# Shaping a nanobody against a pilus protein domain

A tyrosine on one of the target's strands stands out at this site, with acidic, basic and hydrophobic side chains around it. The target was the toxin co-regulated pilus biosynthesis protein Q C-terminal domain-containing protein from Pandoraea, possibly just one domain of it. Every structure and every verdict on binding here came from computation, not measurement.

The target sequence: MTGDTPAHSLSSAEVATSKWEVLQGASLQDGLKRWADAMGYELVWDAPYDFPIRASLVFDGDFVAAVTKLFDAYRDAGRPLQVDIYKEQRLVRVFPQDDVAYE

The starting nanobody: EVQLVESGGGLVQAGGSLRLSCAASGSTSRIFAMGWYRQAPGKQRVVVASIFSDGGTRYSNSVKGRFTISRDNAKNTVYLQMNSLKPEDTAVYYCWLILRRGANYWGQGTQVTVSS

The predicted pose of the binder on its target:
Amino acid sequence: MTGDTPAHSLSSAEVATSKWEVLQGASLQDGLKRWADAMGYELVWDAPYDFPIRASLVFDGDFVAAVTKLFDAYRDAGRPLQVDIYKEQRLVRVFPQDDVAYE
Amino acid sequence: EVQLVESGGGLVQAGGSLRLSCAASGSTSRIFAMGWYRQAPGKQRVVVASIFSDGGTRYSNSVKGRFTISRDNAKNTVYLQMNSLKPEDTAVYYCWLILRRGANYWGQGTQVTVSS
Repeated sequence: MTGDTPAHSLSSAEVATSKWEVLQGASLQDGLKRWADAMGYELVWDAPYDFPIRASLVFDGDFVAAVTKLFDAYRDAGRPLQVDIYKEQRLVRVFPQDDVAYE
Repeated sequence: EVQLVESGGGLVQAGGSLRLSCAASGSTSRIFAMGWYRQAPGKQRVVVASIFSDGGTRYSNSVKGRFTISRDNAKNTVYLQMNSLKPEDTAVYYCWLILRRGANYWGQGTQVTVSS
């Protein structure tokens, strides 16, 4: 904490539990974009598909935890997505999970 | 293993220009992004500029219009052209690289000093 501190003057953040909301009718990309913008991250949506938010949801925890829970909730929605968060570079990348294992 | 070697730093008067280079060597196939951040004395690190595998670029507001990031794909080298330099740009500039597998690498940094 909080590698996020300068972006939002997290007092500290660092530490308080936050609530992260997505709303029915938005897309997964739209929901994540809103969270990334609030935290000063650049979102790179590196997948040729997206999913609609099927029901409004609220997640607890810090940004990383919320993003992880959101994408876990959509694990079975279709072709799986991978999300990577790079705190030092202030990037969030979303891409098809089947692109992960380059050997 | 990827190694990053920065060069091009130095002392320059305000209003001047410098060009930083960062050459990546080693296991560099499948790069997702390269870029720069800087750290001024007593301050936190801030992102300066990024370039992605599709050629897209991003800049912080403090350098937009003055700095240009570019990449030579054949040499796996990223450049930062810094124009209209200000004393506030004085910092150690660090190159970074992210592979498509997600691994992160950072260089040792190069000092840029802008005198008034």

Numbering runs sequentially along each chain, without an antibody scheme. Every swap was made in the nanobody and judged against the working design, the best so far, which was initially the starting sequence.

## Ile98Leu + Asn104Asp

In CDR3, Ile98 rested against the target's Tyr86 and Gln89, while Asn104 lay on Tyr86 and hydrogen-bonded to Gln89. Ile98Leu + Asn104Asp ranked far lower, and no reliable pose emerged. Aspartate cannot donate the hydrogen bonds an amide can, which may have mattered, though leucine could also have been responsible.

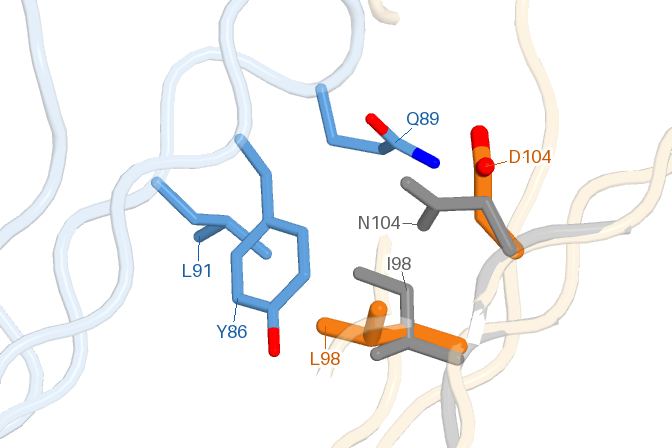
Ile98Leu + Asn104Asp, laid onto the earlier pose near target Tyr86, Gln89 and Leu91, with old side chains gray, new ones orange and target residues blue. Here and below, any dashes link polar atoms that lie close in one sampled model; the text counts only contacts that most of the models share.

## Phe52Ala + Arg100Lys + Arg101Gln

Phe52, in CDR2, covered the target's Val44 and Leu91. In CDR3, Arg100 formed a salt bridge with target Asp46 and a backbone hydrogen bond to the like-charged Arg93, and Arg101 leaned on target Tyr102. Predicted affinity was lower with these swaps, and the binder's placement became uncertain. Removing a ring from a hydrophobic patch was one plausible cost.

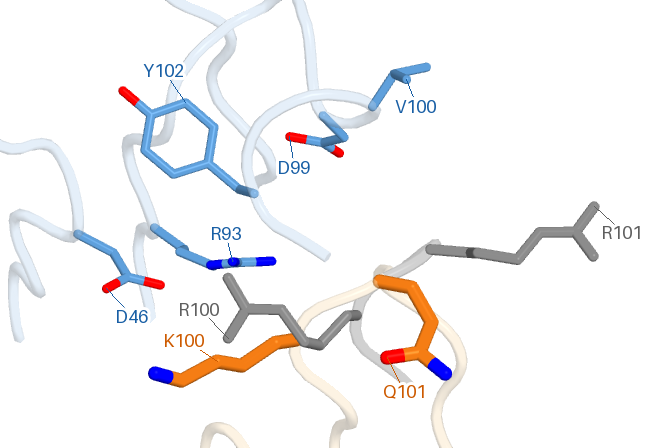
Arg100Lys + Arg101Gln near target Asp46, Arg93 and Tyr102.

## Arg30Ile + Phe32Asp + Trp96His

In CDR1, Arg30 only grazed target Tyr102, while Phe32 sat against Val44 and Arg93. CDR3's Trp96 covered target Gln89 and Leu91. The combination was computed to be strongly unfavorable and gave no trustworthy complex. Trading large aromatics for smaller, polar side chains probably sacrificed hydrophobic packing.

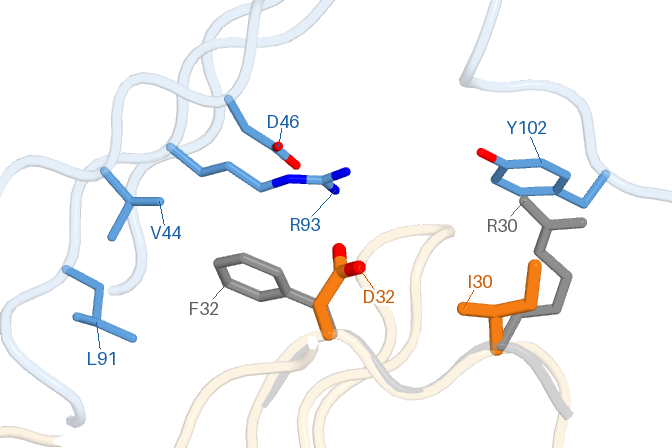
Phe32Asp + Arg30Ile, laid onto the earlier pose near target Val44, Arg93 and Tyr102.

## Asp54Asn + Ala103Gly + Asn104Gly

Neither Asp54 in CDR2 nor Ala103 in CDR3 had a steady partner, but Asn104 engaged the target's Tyr86 and Gln89. These swaps were expected to hurt badly, and the pose was unresolved. Glycine at 104 left no side chain to bond with Gln89, and the added glycines may have loosened the loop.

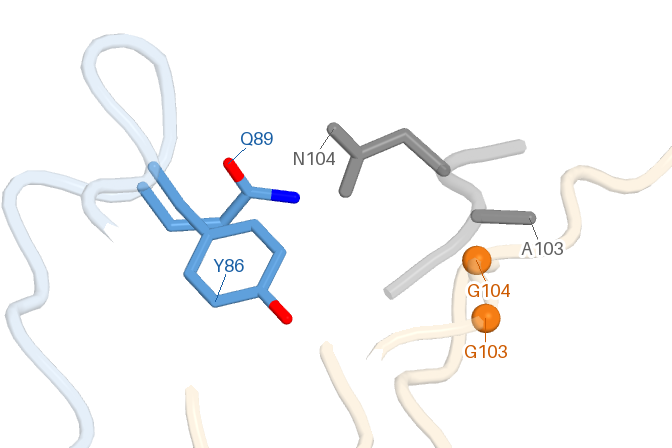
Asn104Gly + Ala103Gly beside target Tyr86 and Gln89.

## Phe32Tyr + Arg58Phe + Ile98Phe

Phe32 met the target's Val44 and Arg93, Ile98 met Tyr86 and Gln89, and CDR2's Arg58 formed a salt bridge with Glu42. This design ranked far below the working design, without a dependable pose. Phenylalanine could not supply the charge at 58, and its bulk at 98 may have crowded the target's Tyr86.

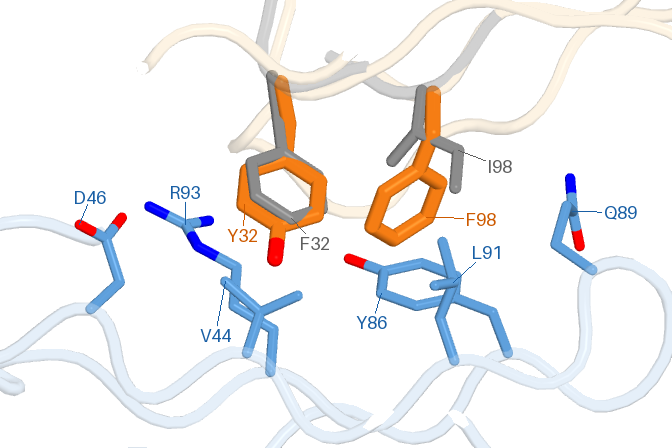
Phe32Tyr + Ile98Phe, laid onto the earlier pose near target Val44, Tyr86, Gln89 and Arg93.

## Ile98Ala + Arg100Pro + Gly102Ser

All these swaps fell in CDR3. Ile98 touched the target's Tyr86 and Gln89, Arg100 bonded to Asp46 and Arg93, and Gly102 brushed Asp84 and Tyr86. Predicted affinity was higher, and this became the working design.

The pose shifted. Ala98 still contacted target Tyr86, Pro100 gave up the salt bridge for light contacts, and Ser102 hydrogen-bonded to the backbone of target Ile85. The binder's Leu99 gained a backbone hydrogen bond to Tyr86, and its Phe32 reached that ring. In the framework, Tyr37 now met target Gln89, while Val47 let go of it. A smaller side chain and a stiffer loop may together have let CDR3 settle along the target's strand.

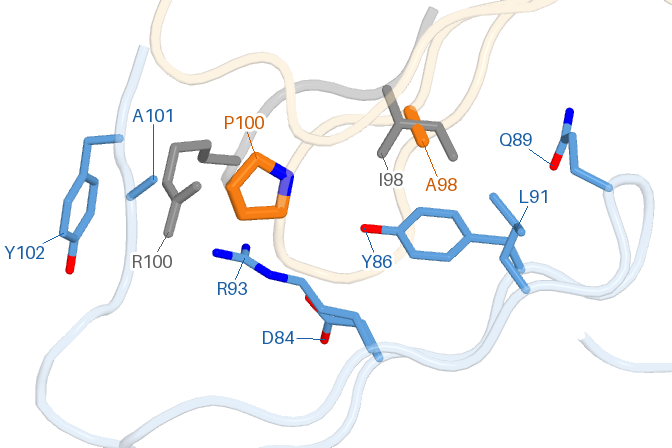
Arg100Pro + Ile98Ala near target Asp84, Tyr86, Gln89 and Arg93.

## Gly56Arg + Arg101Gly + Asn104Ser

Gly56, in CDR2, had no steady contact. Arg101 now bonded through its backbone to target Asp84, and Asn104 touched and hydrogen-bonded to Gln89. The swaps were computed to be favorable and were carried forward.

Arg56 formed a salt bridge with target Asp46, while Gly101 and Ser104 preserved the existing hydrogen bonds. A backbone bond needs no side chain, which probably explained why glycine could serve. No single swap could be credited with the gain.

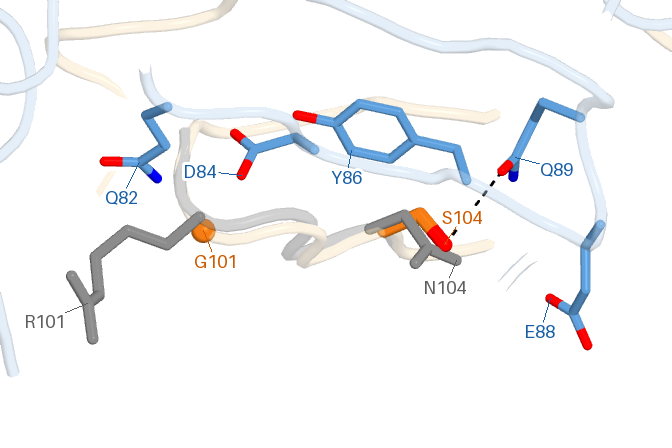
Asn104Ser + Arg101Gly near target Asp84 and Gln89, with the old binder laid onto the new pose.

## Pro100Leu + Ser102Thr + Ala103Leu

Pro100 skimmed the target's Asp84, Tyr86 and Arg93, Ser102 bonded to the Ile85 backbone, and Ala103 grazed Tyr86. The resulting design ranked lower. Leu100 leaned on target Arg93, Leu103 remained peripheral, and Thr102 rested on Asp84 without the bond to Ile85. Threonine kept a hydroxyl, but its extra methyl may have spoiled the geometry.

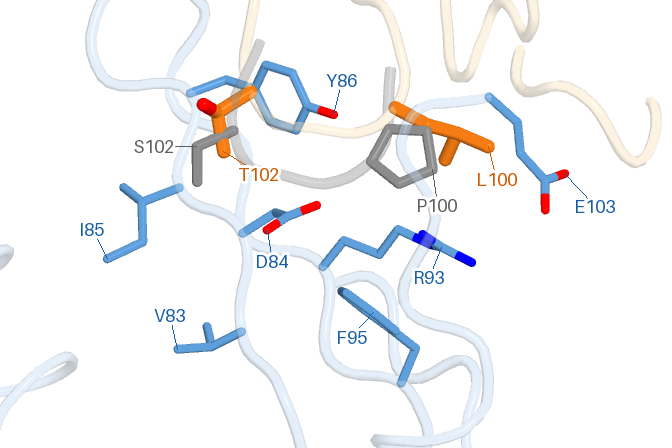
Ser102Thr + Pro100Leu near target Asp84, Ile85 and Arg93.

## Arg30Glu + Ser102Lys

Arg30 lightly touched the target's Asp99 and Val100, and Ser102 held the Ile85 backbone. With these swaps, predicted affinity was much lower. Glu30 found no steady partner. Lys102 lay against target Asp84 and made a backbone hydrogen bond to it, but the Ile85 bond vanished, as did the binder's Arg56 salt bridge. A long side chain seemed a poor substitute for serine.

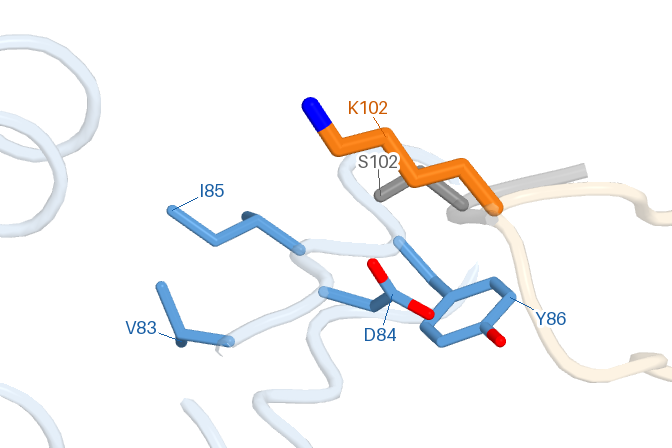
Ser102Lys beside target Asp84, Ile85 and Tyr86.

## Arg56Lys + Ser104Lys

Arg56 paired with the target's Asp46, and Ser104 hydrogen-bonded to Gln89. Putting lysine at both was expected to hurt severely, and no convincing pose was found. The swap at 56 conserved charge, so suspicion fell more on 104, where lysine may have been too long.

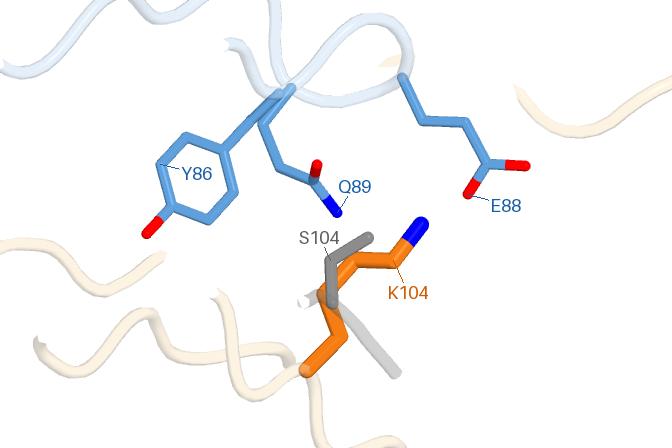
Ser104Lys near target Tyr86, Glu88 and Gln89.

## Asp54Thr + Ala103Ile

Asp54 had no lasting contact, and Ala103 only brushed target Tyr86. This pair ranked higher and gave the new working design. Thr54 grazed target Asp46, Ile103 still just brushed Tyr86, and the binder's Arg56 lost its salt bridge. The contacts did not explain the gain, although removing a negative charge near Asp46 may have eased repulsion.

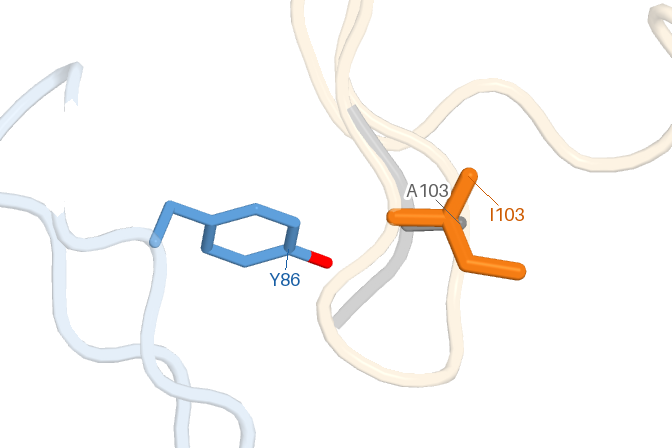
Ala103Ile beside target Tyr86.

## Phe32Tyr + Trp96Leu + Ile103Tyr

Phe32 nestled against the target's Val44, Tyr86 and Arg93, Trp96 covered Gln89 and Leu91, and Ile103 skimmed Tyr86. The swaps were computed to be unfavorable.

The pose moved. Tyr32 hydrogen-bonded to target Arg93 but left Val44 and Tyr86, Leu96 lost Leu91 and met Glu88, and Tyr103 stayed marginal. The binder's Phe52 slid from target Val44 to Glu42, and its Tyr37 from Gln89 to the Glu88 backbone. The new polar contacts apparently did not repay the lost hydrophobic packing.

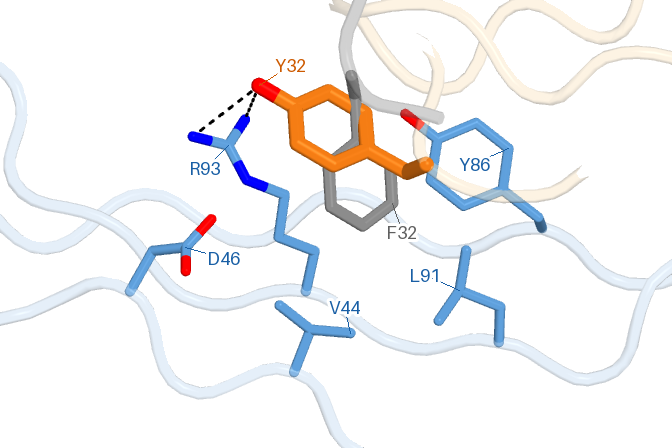
Phe32Tyr near target Val44, Tyr86 and Arg93.

## Phe32Asp + Leu99Tyr + Pro100Asp

Phe32 contacted the target's Val44, Tyr86 and Arg93, Leu99 made its backbone bond to Tyr86, and Pro100 lightly touched Asp84, Tyr86, Arg93 and Phe95. Predicted affinity fell far lower here, with no credible placement. As before, aspartate at 32 probably could not replace a ring, even with the target's Arg93 nearby.

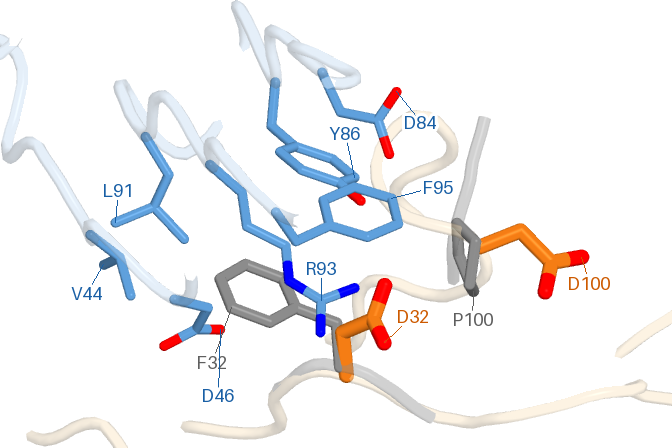
Phe32Asp + Pro100Asp, laid onto the earlier pose near target Val44, Asp84, Tyr86 and Arg93.

## Ala98Leu + Ser102Gly + Ser104Asp

Ala98 sat against target Tyr86, while the serines bonded to the Ile85 backbone and to Gln89. The design ranked much lower, and its pose could not be trusted. Both hydroxyls were gone, and leucine may have crowded Tyr86. Leu98 and Asp104 had again appeared together, so their effects remained entangled.

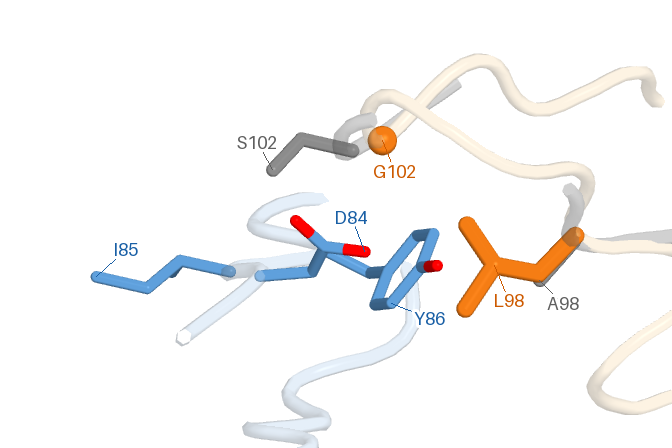
Ser102Gly + Ala98Leu, laid onto the earlier pose near target Asp84, Ile85 and Tyr86.

## Pro100Asp + Gly101Ser + Ser102Met

Pro100 touched the target only lightly, Gly101 bonded through its backbone to Asp84, and Ser102 bonded to Ile85. These swaps were expected to hurt greatly. Yet Asp100 formed a salt bridge with target Arg93, Ser101 kept the Asp84 bond, and Met102 rested on Asp84 and Ile85, with a backbone bond to Tyr86. Losing serine's hydroxyl and proline's rigidity may have outweighed the new contacts.

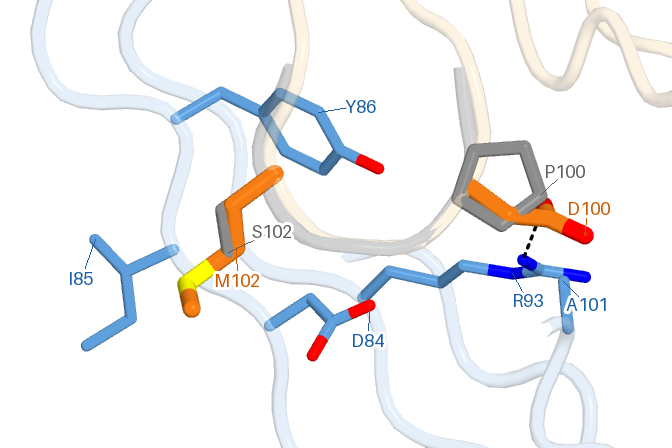
Ser102Met + Pro100Asp near target Asp84, Ile85 and Arg93, with the old binder laid onto the new pose.

## Phe32Tyr + Thr54Leu + Arg58Ala

Phe32 lay against the target's Val44, Tyr86 and Arg93, Thr54 grazed Asp46, and Arg58 paired with Glu42. Predicted affinity came out lower. Tyr32 lost target Val44, Leu54 had no steady contact, and Ala58 scarcely reached Glu42. The missing salt bridge and the reduced packing were both plausible causes.

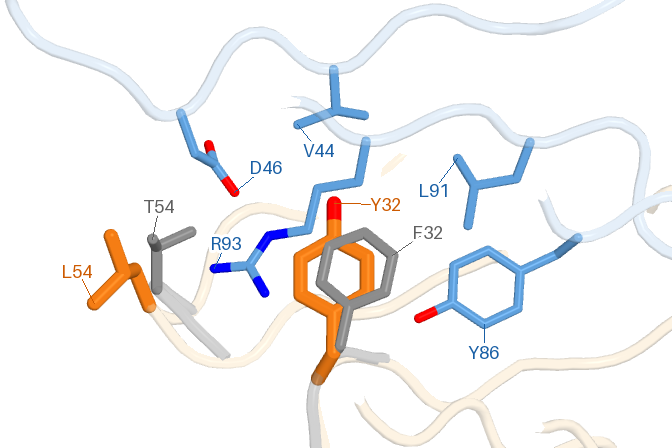
Phe32Tyr + Thr54Leu near target Val44, Asp46 and Tyr86, with the old binder laid onto the new pose.

## Arg56Gly + Gly101Arg + Ile103Gly

By now Arg56 merely brushed target Val44. Gly101 held its backbone bond to Asp84, and Ile103 grazed Tyr86. The trio was computed to be highly unfavorable. Gly56 lost contact and Gly103 still grazed target Tyr86, while Arg101 kept the Asp84 bond and added one to Gln82. These modest changes did not account for so large a drop.

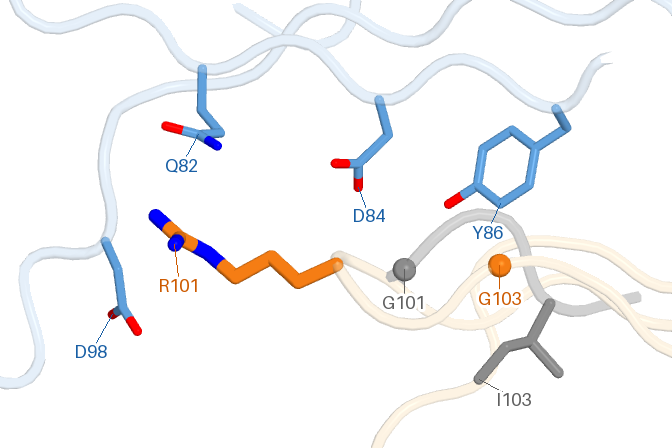
Gly101Arg + Ile103Gly near target Gln82, Asp84 and Tyr86.

## Thr54Ser + Pro100Arg

Thr54 skimmed the target's Asp46, and Pro100 skimmed Asp84, Tyr86, Arg93 and Phe95. This design ranked about level with the working design, which was retained. Ser54 had no steady partner, and Arg100 lay against target Phe95. Proline therefore seemed dispensable in this setting, perhaps because arginine's new packing compensated.

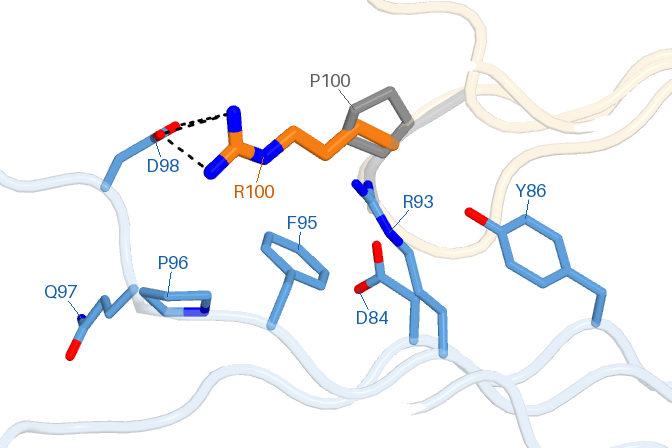
Pro100Arg near target Asp84, Arg93 and Phe95.

## The overall best design

The best design carried Asp54Thr + Gly56Arg + Ile98Ala + Arg100Pro + Arg101Gly + Gly102Ser + Ala103Ile + Asn104Ser. It ranked far higher than the start, though its predicted interface was only moderately confident.

Its sequence: EVQLVESGGGLVQAGGSLRLSCAASGSTSRIFAMGWYRQAPGKQRVVVASIFSTGRTRYSNSVKGRFTISRDNAKNTVYLQMNSLKPEDTAVYYCWLALPGSISYWGQGTQVTVSS

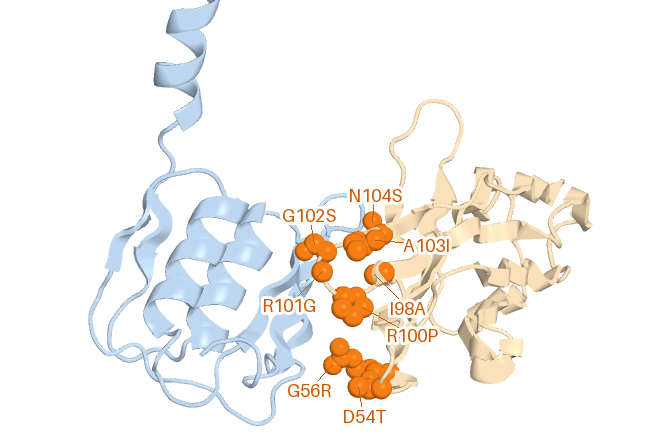
The whole final complex, with the target pale blue, the binder pale orange and side chains that differ from the start as orange spheres.

## What this target wants from a binder

The predictions favored a CDR3 lying along the target's strand from Asp84 to Tyr86, held by backbone hydrogen bonds from binder positions 99 and 101 and by serine at 102. They favored a small side chain at 98, against target Tyr86, and a short, neutral hydrogen-bonding one at 104, facing Gln89.

Around that loop, the preferred binder kept its aromatics: Phe32 on the target's Val44, Tyr86 and Arg93, Phe52 on Val44 and Leu91, and Trp96 on Gln89 and Leu91. Framework Tyr37 and Trp106 held the target's loop at Glu88 and Gln89, and Arg58 supplied a positive charge opposite Glu42.

The predictions argued against aspartate or tyrosine at binder position 32, leucine or phenylalanine at 98, replacing serine at 102, charge or glycine at 104, and losing the arginine at 58. Because swaps always came in groups, each preference remained an inference. Overall, the predictions favored preserving aromatic packing and the close fit of CDR3 over adding a salt bridge at their expense.